Engineer: The target is CRISPR type III-B/RAMP module-associated protein Cmr5, from Chloroflexota.

Target sequence: MATIRQTLEQERASSAWRDIETVTNDQQQKKYGTLARKLPTMIQMNGLGTTLAFLMAKGKSKSDDGHTLIFNHLSKWVLSKIEPAGKYKDLMVLVRNVETDVYRRATTEAIEYGIWLKRYVEAKDWGSADGDDSP

Starting minibinder: RRRRIRRILRAFRRLLRKADEGDRDELFIYFLRKIIKIFDDDDDDGDDDFRFFMAIIRFMWDRFIRIVRERRRRRRRRR

Backbone model:
Amino acid sequence: MATIRQTLEQERASSAWRDIETVTNDQQQKKYGTLARKLPTMIQMNGLGTTLAFLMAKGKSKSDDGHTLIFNHLSKWVLSKIEPAGKYKDLMVLVRNVETDVYRRATTEAIEYGIWLKRYVEAKDWGSADGDDSP
Amino acid sequence: RRRRIRRILRAFRRLLRKADEGDRDELFIYFLRKIIKIFDDDDDDGDDDFRFFMAIIRFMWDRFIRIVRERRRRRRRRR
């Protein structure tokens, strides 16, 4: 029991680190960082579906936008854990089509993963509200 | 901008109720894109604008999901 829980947390941490490493553009690191710092709370306060719709709206389908990157990172991870058979193309499709129990599990997983994304962007000092004092 | 948003949301509610399951998904995405277009140049951190935008998205999501769940229950009862 404890071994399975440790393994999942280790997988979250490893996957989140890899996601963070894909964000290489400085401006998008700032956007991504600001978003990731707020992400767990946004999901908790507004729900998973509303949060996903927000990310889609602000990302404007631009593949290199920080909002789109977070949407894709959440989608890939949560789908891999909640629907590994690959039935849904992204997390927005999943949340429209599942019963409440699956929706709740997806929400919990998205929050837990978002906490790791937040930790990593804080450690890298990305996207603070005021920006960095530039060297 | 508020008048355009109200018109979009009124049409959204009306058409969403009339639609089949397949059309309903397309209508949700269509109207979400309409709202996105109204806010599409807004990349700032203004708290009032952000809260307003989130409230609209939440309203649309709650209406959409309620109808999806109601129609699923009706189909189960008819079987």
């Amino acid at each position: 029991m404890a071994t399975i829980r440790q393994t999942l947390e280790q997988e979250r941490a490893s996957s989140a680190w890899r996601d963070i490493e894909t964000v290489t553009n400085d401006q998008q690191q700032k956007k991504y960082g600001t978003l990731a710092r707020k992400l767990p709370t946004m999901i908790q306060m507004n729900g998973l579906g509303t949060t996903l719709a927000f990310l889609m709206a602000k990302g404007k389908s631009k593949s290199d936008d920080g909002h789109t990157l977070i949407f894709n990172h959440l989608s890939k991870w949560v789908l891999s854990k909640i629907e590994p058979a690959g039935k849904y193309k992204d997390l927005m499709v999943l949340v429209r089509n599942v019963e409440t129990d699956v929706y709740r599990r997806a929400t919990t997983e998205a929050i837990e993963y978002g906490i790791w994304l937040k930790r990593y962007v804080e450690a890298k000092d990305w996207g603070s509200a005021d920006g960095d004092d530039s060297p | 901008r508020r008048r355009r948003i109200r018109r979009i949301l009124r049409a959204f509610r009306r058409l969403l109720r009339k639609a089949d399951e397949g059309d309903r998904d397309e209508l949700f995405i269509y109207f979400l894109r309409k709202i996105i277009k109204i806010f599409d140049d807004d990349d700032d951190d203004g708290d009032d604008d952000f809260r307003f935008f989130m409230a609209i998205i939440r309203f649309m999501w709650d209406r959409f999901i309620r109808i999806v769940r109601e129609r699923r229950r009706r189909r189960r009862r008819r079987r």

All structures here, and all verdicts on whether a change strengthens, weakens or maintains binding, are computed rather than measured.

What comes of F28->Y, in the binder's second helix?

Analyst: It is predicted to be severely damaging. F28 only grazes target R96, and with tyrosine the binder has no reliable placement. That faint contact does not explain why an added hydroxyl costs so much. The starting design remains the incumbent, the best so far.

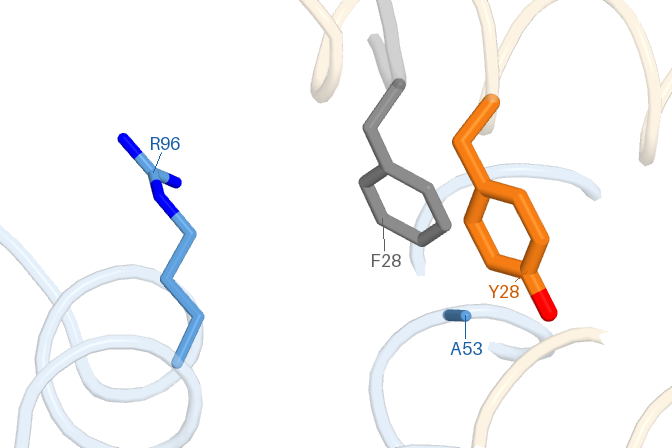
F28->Y near target A53 and R96, with the old side chain gray, the new one orange and target residues blue. Each close-up shows one of several predicted models, with close polar atoms joined by dashes; some don't hold up in repeat predictions, and the text doesn't count them.

Engineer: And R58->E, in the third helix?

Analyst: That is expected to reduce affinity sharply, so it is dropped. R58 lightly brushes target N46 and T50, while the glutamate variant cannot be positioned with confidence. A shorter side chain of opposite charge may suit this polar patch poorly.

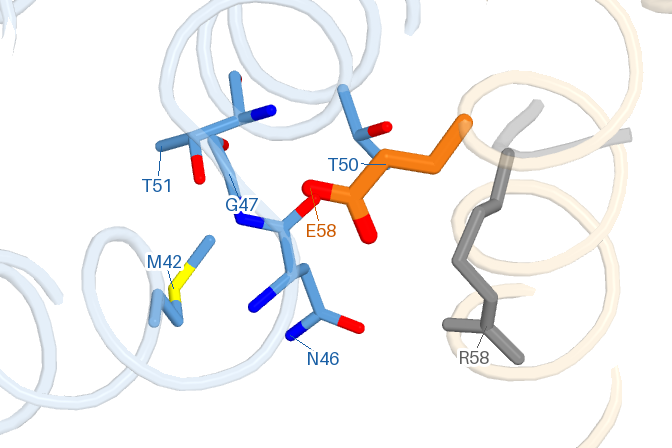
R58->E laid onto the earlier design's pose, near target M42, N46 and T50.

Engineer: What about its neighbour, I57->E?

Analyst: It is predicted to be damaging, and isoleucine stays. I57 rests against target T50 and A53. The variant has no dependable pose, but burying a charge against those small side chains would probably strip away its water with little compensation.

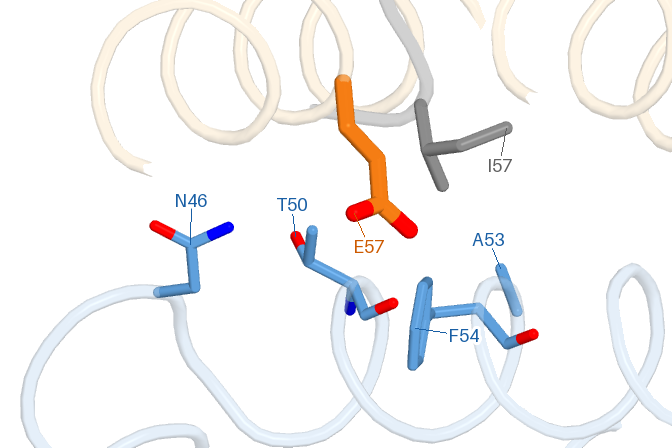
I57->E beside target N46, T50, A53 and F54.

Engineer: How does D40->E fare in the second helix?

Analyst: A large reduction in affinity is expected, so the incumbent stands. D40 lies against target K60, and with glutamate the binding arrangement becomes uncertain. The substitution keeps the charge and adds just a methylene, and the contacts leave the penalty unexplained.

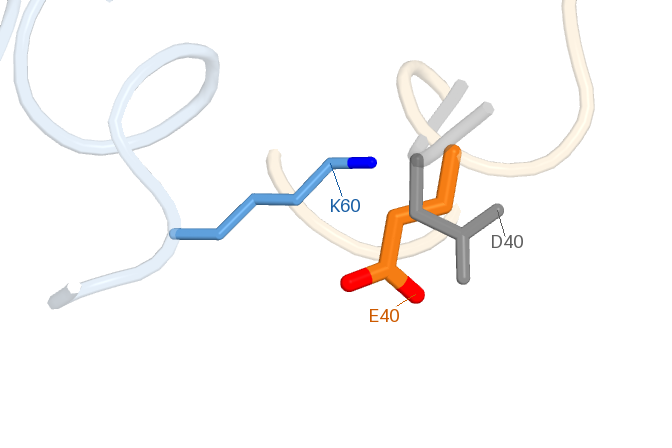
D40->E beside target K60.

Engineer: And L32->M, in the same helix?

Analyst: It is predicted to be tolerated, with no clear gain, so leucine stays. L32 contacts target A53, and the more flexible methionine reaches both A53 and A57. Elsewhere, binder R76 loses its salt bridge to target E99, which may offset the wider hydrophobic contact.

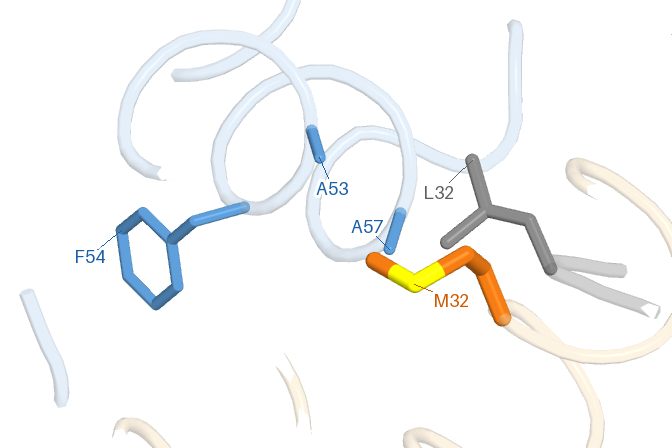
L32->M near target A53, F54 and A57.

Engineer: What does R72->F do, late in the third helix?

Analyst: It is expected to reduce affinity and is set aside. R72 lies against target E99 and forms a salt bridge with it. Phenylalanine offers neither charge nor hydrogen bonding, so it may be too nonpolar here, though there is no trustworthy pose to confirm that.

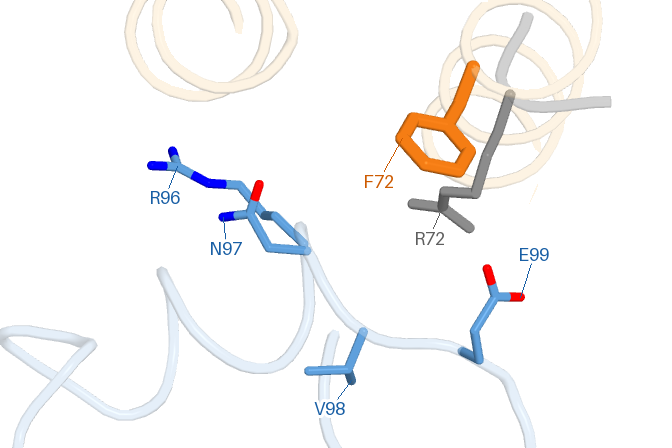
R72->F laid onto the earlier design's pose, near target R96, N97, V98 and E99.

Engineer: Suppose F64->W and I65->F come together in that helix?

Analyst: The pair is predicted to be damaging, and neither is kept. F64 sits against target R96, while I65 skims target V95 and R96. The variant finds no convincing placement. The larger rings may crowd this spot, but their effects cannot be separated.

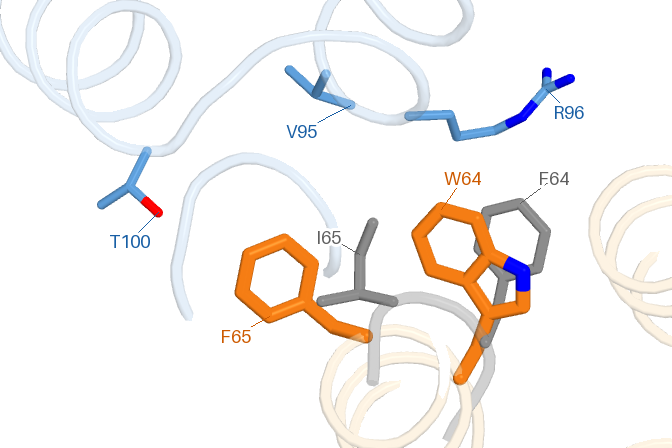
F64->W and I65->F near target V95, R96 and T100.

Engineer: What about I36->V, in the second helix?

Analyst: It is expected to enhance affinity greatly, and this variant becomes the incumbent. I36 contacts target A57, whereas valine meets both A57 and K58. Hydrogen bonds also appear from binder R33 to target S61 and from binder R72 to the backbone of target R96. Valine keeps the branched hydrophobic shape with one less carbon, which may let the helices settle more snugly.

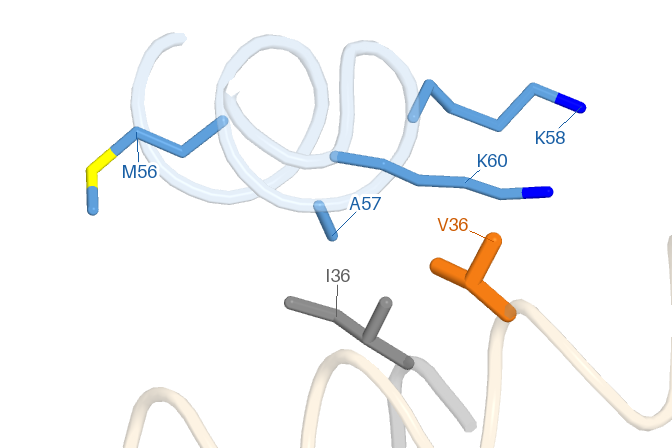
I36->V near target M56, A57, K58 and K60.

Engineer: And R33->W, one turn earlier?

Analyst: That is predicted to be highly damaging, so arginine stays. R33 donates a hydrogen bond to target S61, and tryptophan gives that up to lean on target K60. A rigid ring seems a poor replacement for a flexible, charged side chain beside these polar residues.

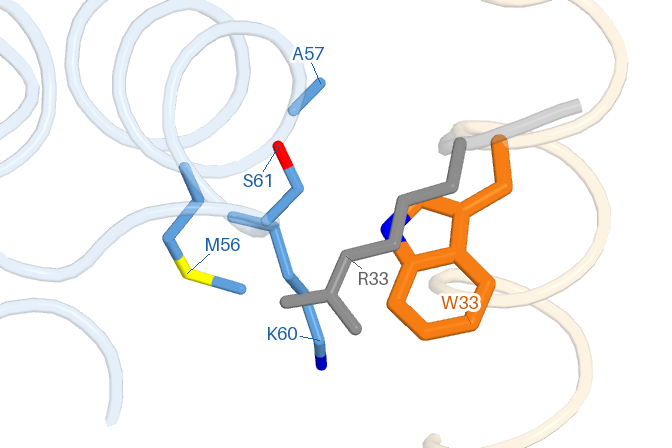
R33->W near target A57, K60 and S61.

Engineer: How does L32->V compare with the incumbent?

Analyst: It is predicted to be advantageous and is carried forward with V36. Leucine contacts target A53, and valine adds target A57. Binder I57 gains target F54, although binder D40 loses a salt bridge to target K60 and binder F53 leaves target K58. Methionine also reaches A57 without benefit in the earlier background, so valine's compactness is a likelier cause than that contact alone.

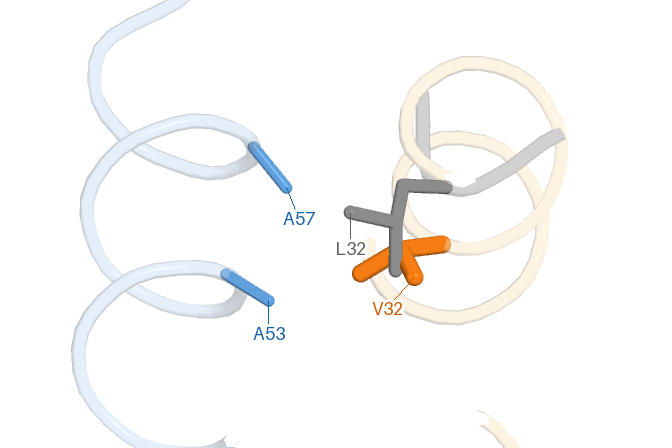
L32->V beside target A53 and A57.

Engineer: What happens with F50->V, in the third helix?

Analyst: It is expected to reduce affinity substantially and is rejected. F50 nestles against target M42 and F54, while valine holds no lasting contact. The ring probably supplies the reach this hydrophobic patch needs. Binder D40 regains its salt bridge to target K60, and binder M54 and W61 pick up target T50 and R96 respectively, but these do not compensate.

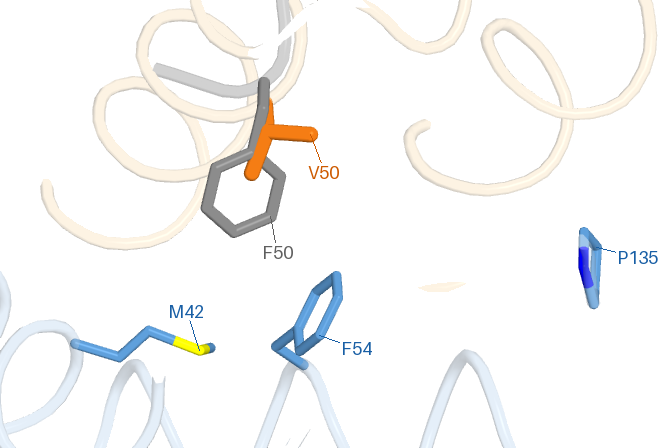
F50->V near target M42, F54 and P135.

Engineer: And F28->E with V36->A, both in the second helix?

Analyst: Together they are predicted to be very damaging, leaving the incumbent in place. F28 now rests on target A53, and V36 on target A57 and K58. The variant cannot be placed reliably. Putting a charge beside alanine and trimming away valine's methyl groups could each hurt, but neither is isolated.

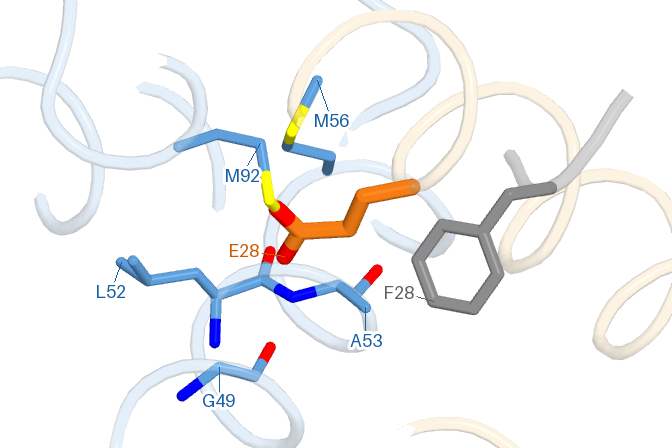
F28->E laid onto the earlier design's pose, near target L52, A53, M56 and M92.

Engineer: What does F28->Y do on the current incumbent?

Analyst: Again a steep reduction in affinity is expected, and phenylalanine stays. Tyrosine keeps the contact with target A53 and adds target M92, but binder V32 loses target A57 and binder I57 loses target F54. Accommodating the hydroxyl may disturb nearby packing. Every variant at this position is consistent with a dislike of polar groups.

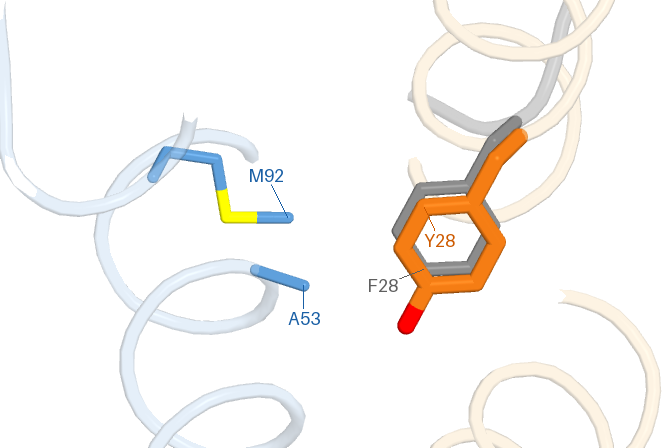
F28->Y beside target A53 and M92.

Engineer: What about D25->E in the second helix with R72->Y in the third?

Analyst: The combination is predicted to be tolerated, but it does not displace the incumbent. E25 preserves the packing and salt bridge of D25 with target R96. Y72 loses arginine's hydrogen bond to that residue's backbone and only grazes target E99, which also loses its salt bridge with binder R76. Meanwhile binder I29 gains target A53, and binder R69 hydrogen bonds to the backbone of target V98. The gains and losses may cancel.

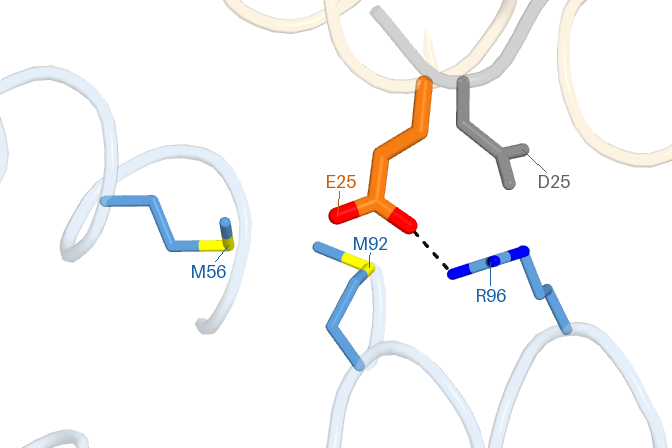
D25->E near target M56, M92 and R96.

Engineer: And D25->P with I29->M, early in the second helix?

Analyst: This pair is expected to enhance affinity and makes the new incumbent. Proline still lies against target R96 but gives up the salt bridge. Where I29 contacts target M56, methionine spans target A53, M56 and A57, although binder V32 loses A57. The broader hydrophobic coverage may help, as may proline's rigidity near a helix start, but neither substitution can be credited alone.

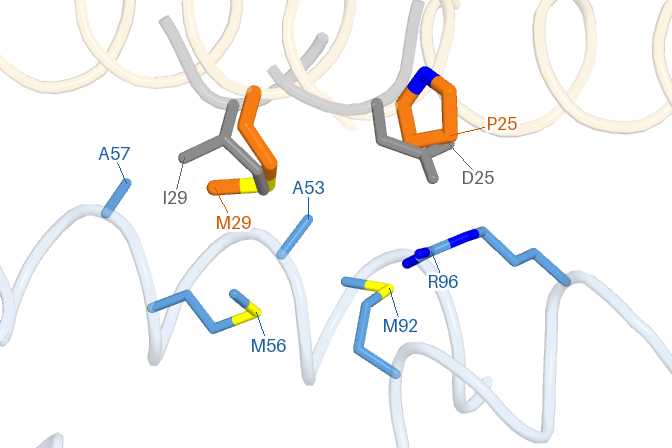
D25->P and I29->M near target A53, M56, A57 and R96.

Engineer: How does I65->W fare in the third helix?

Analyst: It is predicted to be damaging, so isoleucine stays. I65 now presses against target R96. Tryptophan instead hydrogen bonds to the backbone of target V95, and binder F50 loses target P135. The new bond apparently does not repay the lost packing, perhaps because the bulky ring shifts the helix.

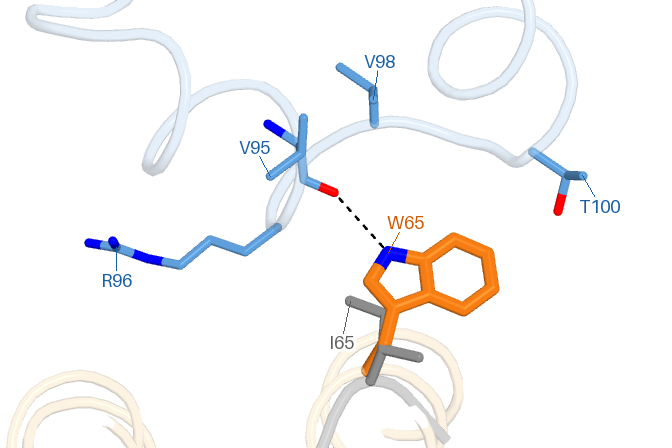
I65->W near target V95, R96, V98 and T100.

Engineer: And F64->M, next to it?

Analyst: That is expected to reduce affinity markedly and is not kept. F64 lies against target R96, whereas methionine makes no persistent contact, and binder F50 again loses target P135. A flat aromatic face probably supports the arginine better than a flexible chain can.

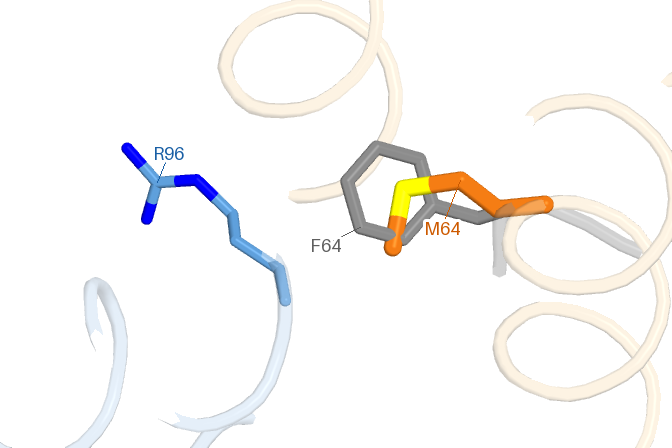
F64->M beside target R96.

Engineer: Which design is best overall?

Analyst: The one carrying D25->P, I29->M, L32->V and I36->V. It has a confidently modelled interface and is predicted to be far better than the starting design.

Final sequence: RRRRIRRILRAFRRLLRKADEGDRPELFMYFVRKIVKIFDDDDDDGDDDFRFFMAIIRFMWDRFIRIVRERRRRRRRRR

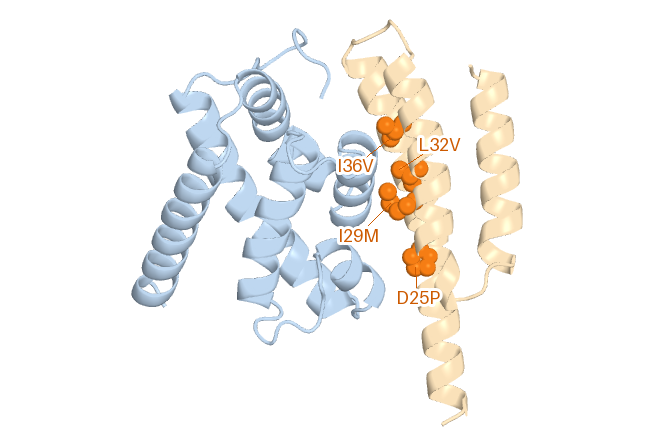
The final complex, with the target pale blue, the binder pale orange and side chains that differ from the start as orange spheres.

Engineer: So what does this target want from a binder?

Analyst: The predictions favor a closely fitted hydrophobic face across two helices. Around target A53, M56 and A57, they favor compact valines at binder positions 32 and 36, phenylalanine at 28, and methionine at 29 together with proline at 25. On the third helix they favor phenylalanine at 50, against target M42 and F54, and at 64, against target R96, with isoleucines at 57 and 65. Binder M54 and W61 also carry the modelled interface, though no variant tests them.

Polar residues complete the site. In the final model, binder R58 hydrogen bonds to the backbone of target M45, binder D40 and D47 pair with target K58 and K38 respectively, and binder R72 and R76 pair with target E99, although the E99 salt bridges appear dispensable.

The predictions argue against polar groups at binder position 28, glutamate at 40, 57 or 58, tryptophan at 33 or 65, phenylalanine at 72, and removing the rings at 50 or 64. They favor matching size to each spot, since valine helps beside the target's alanines but falls short at its M42 and F54 patch.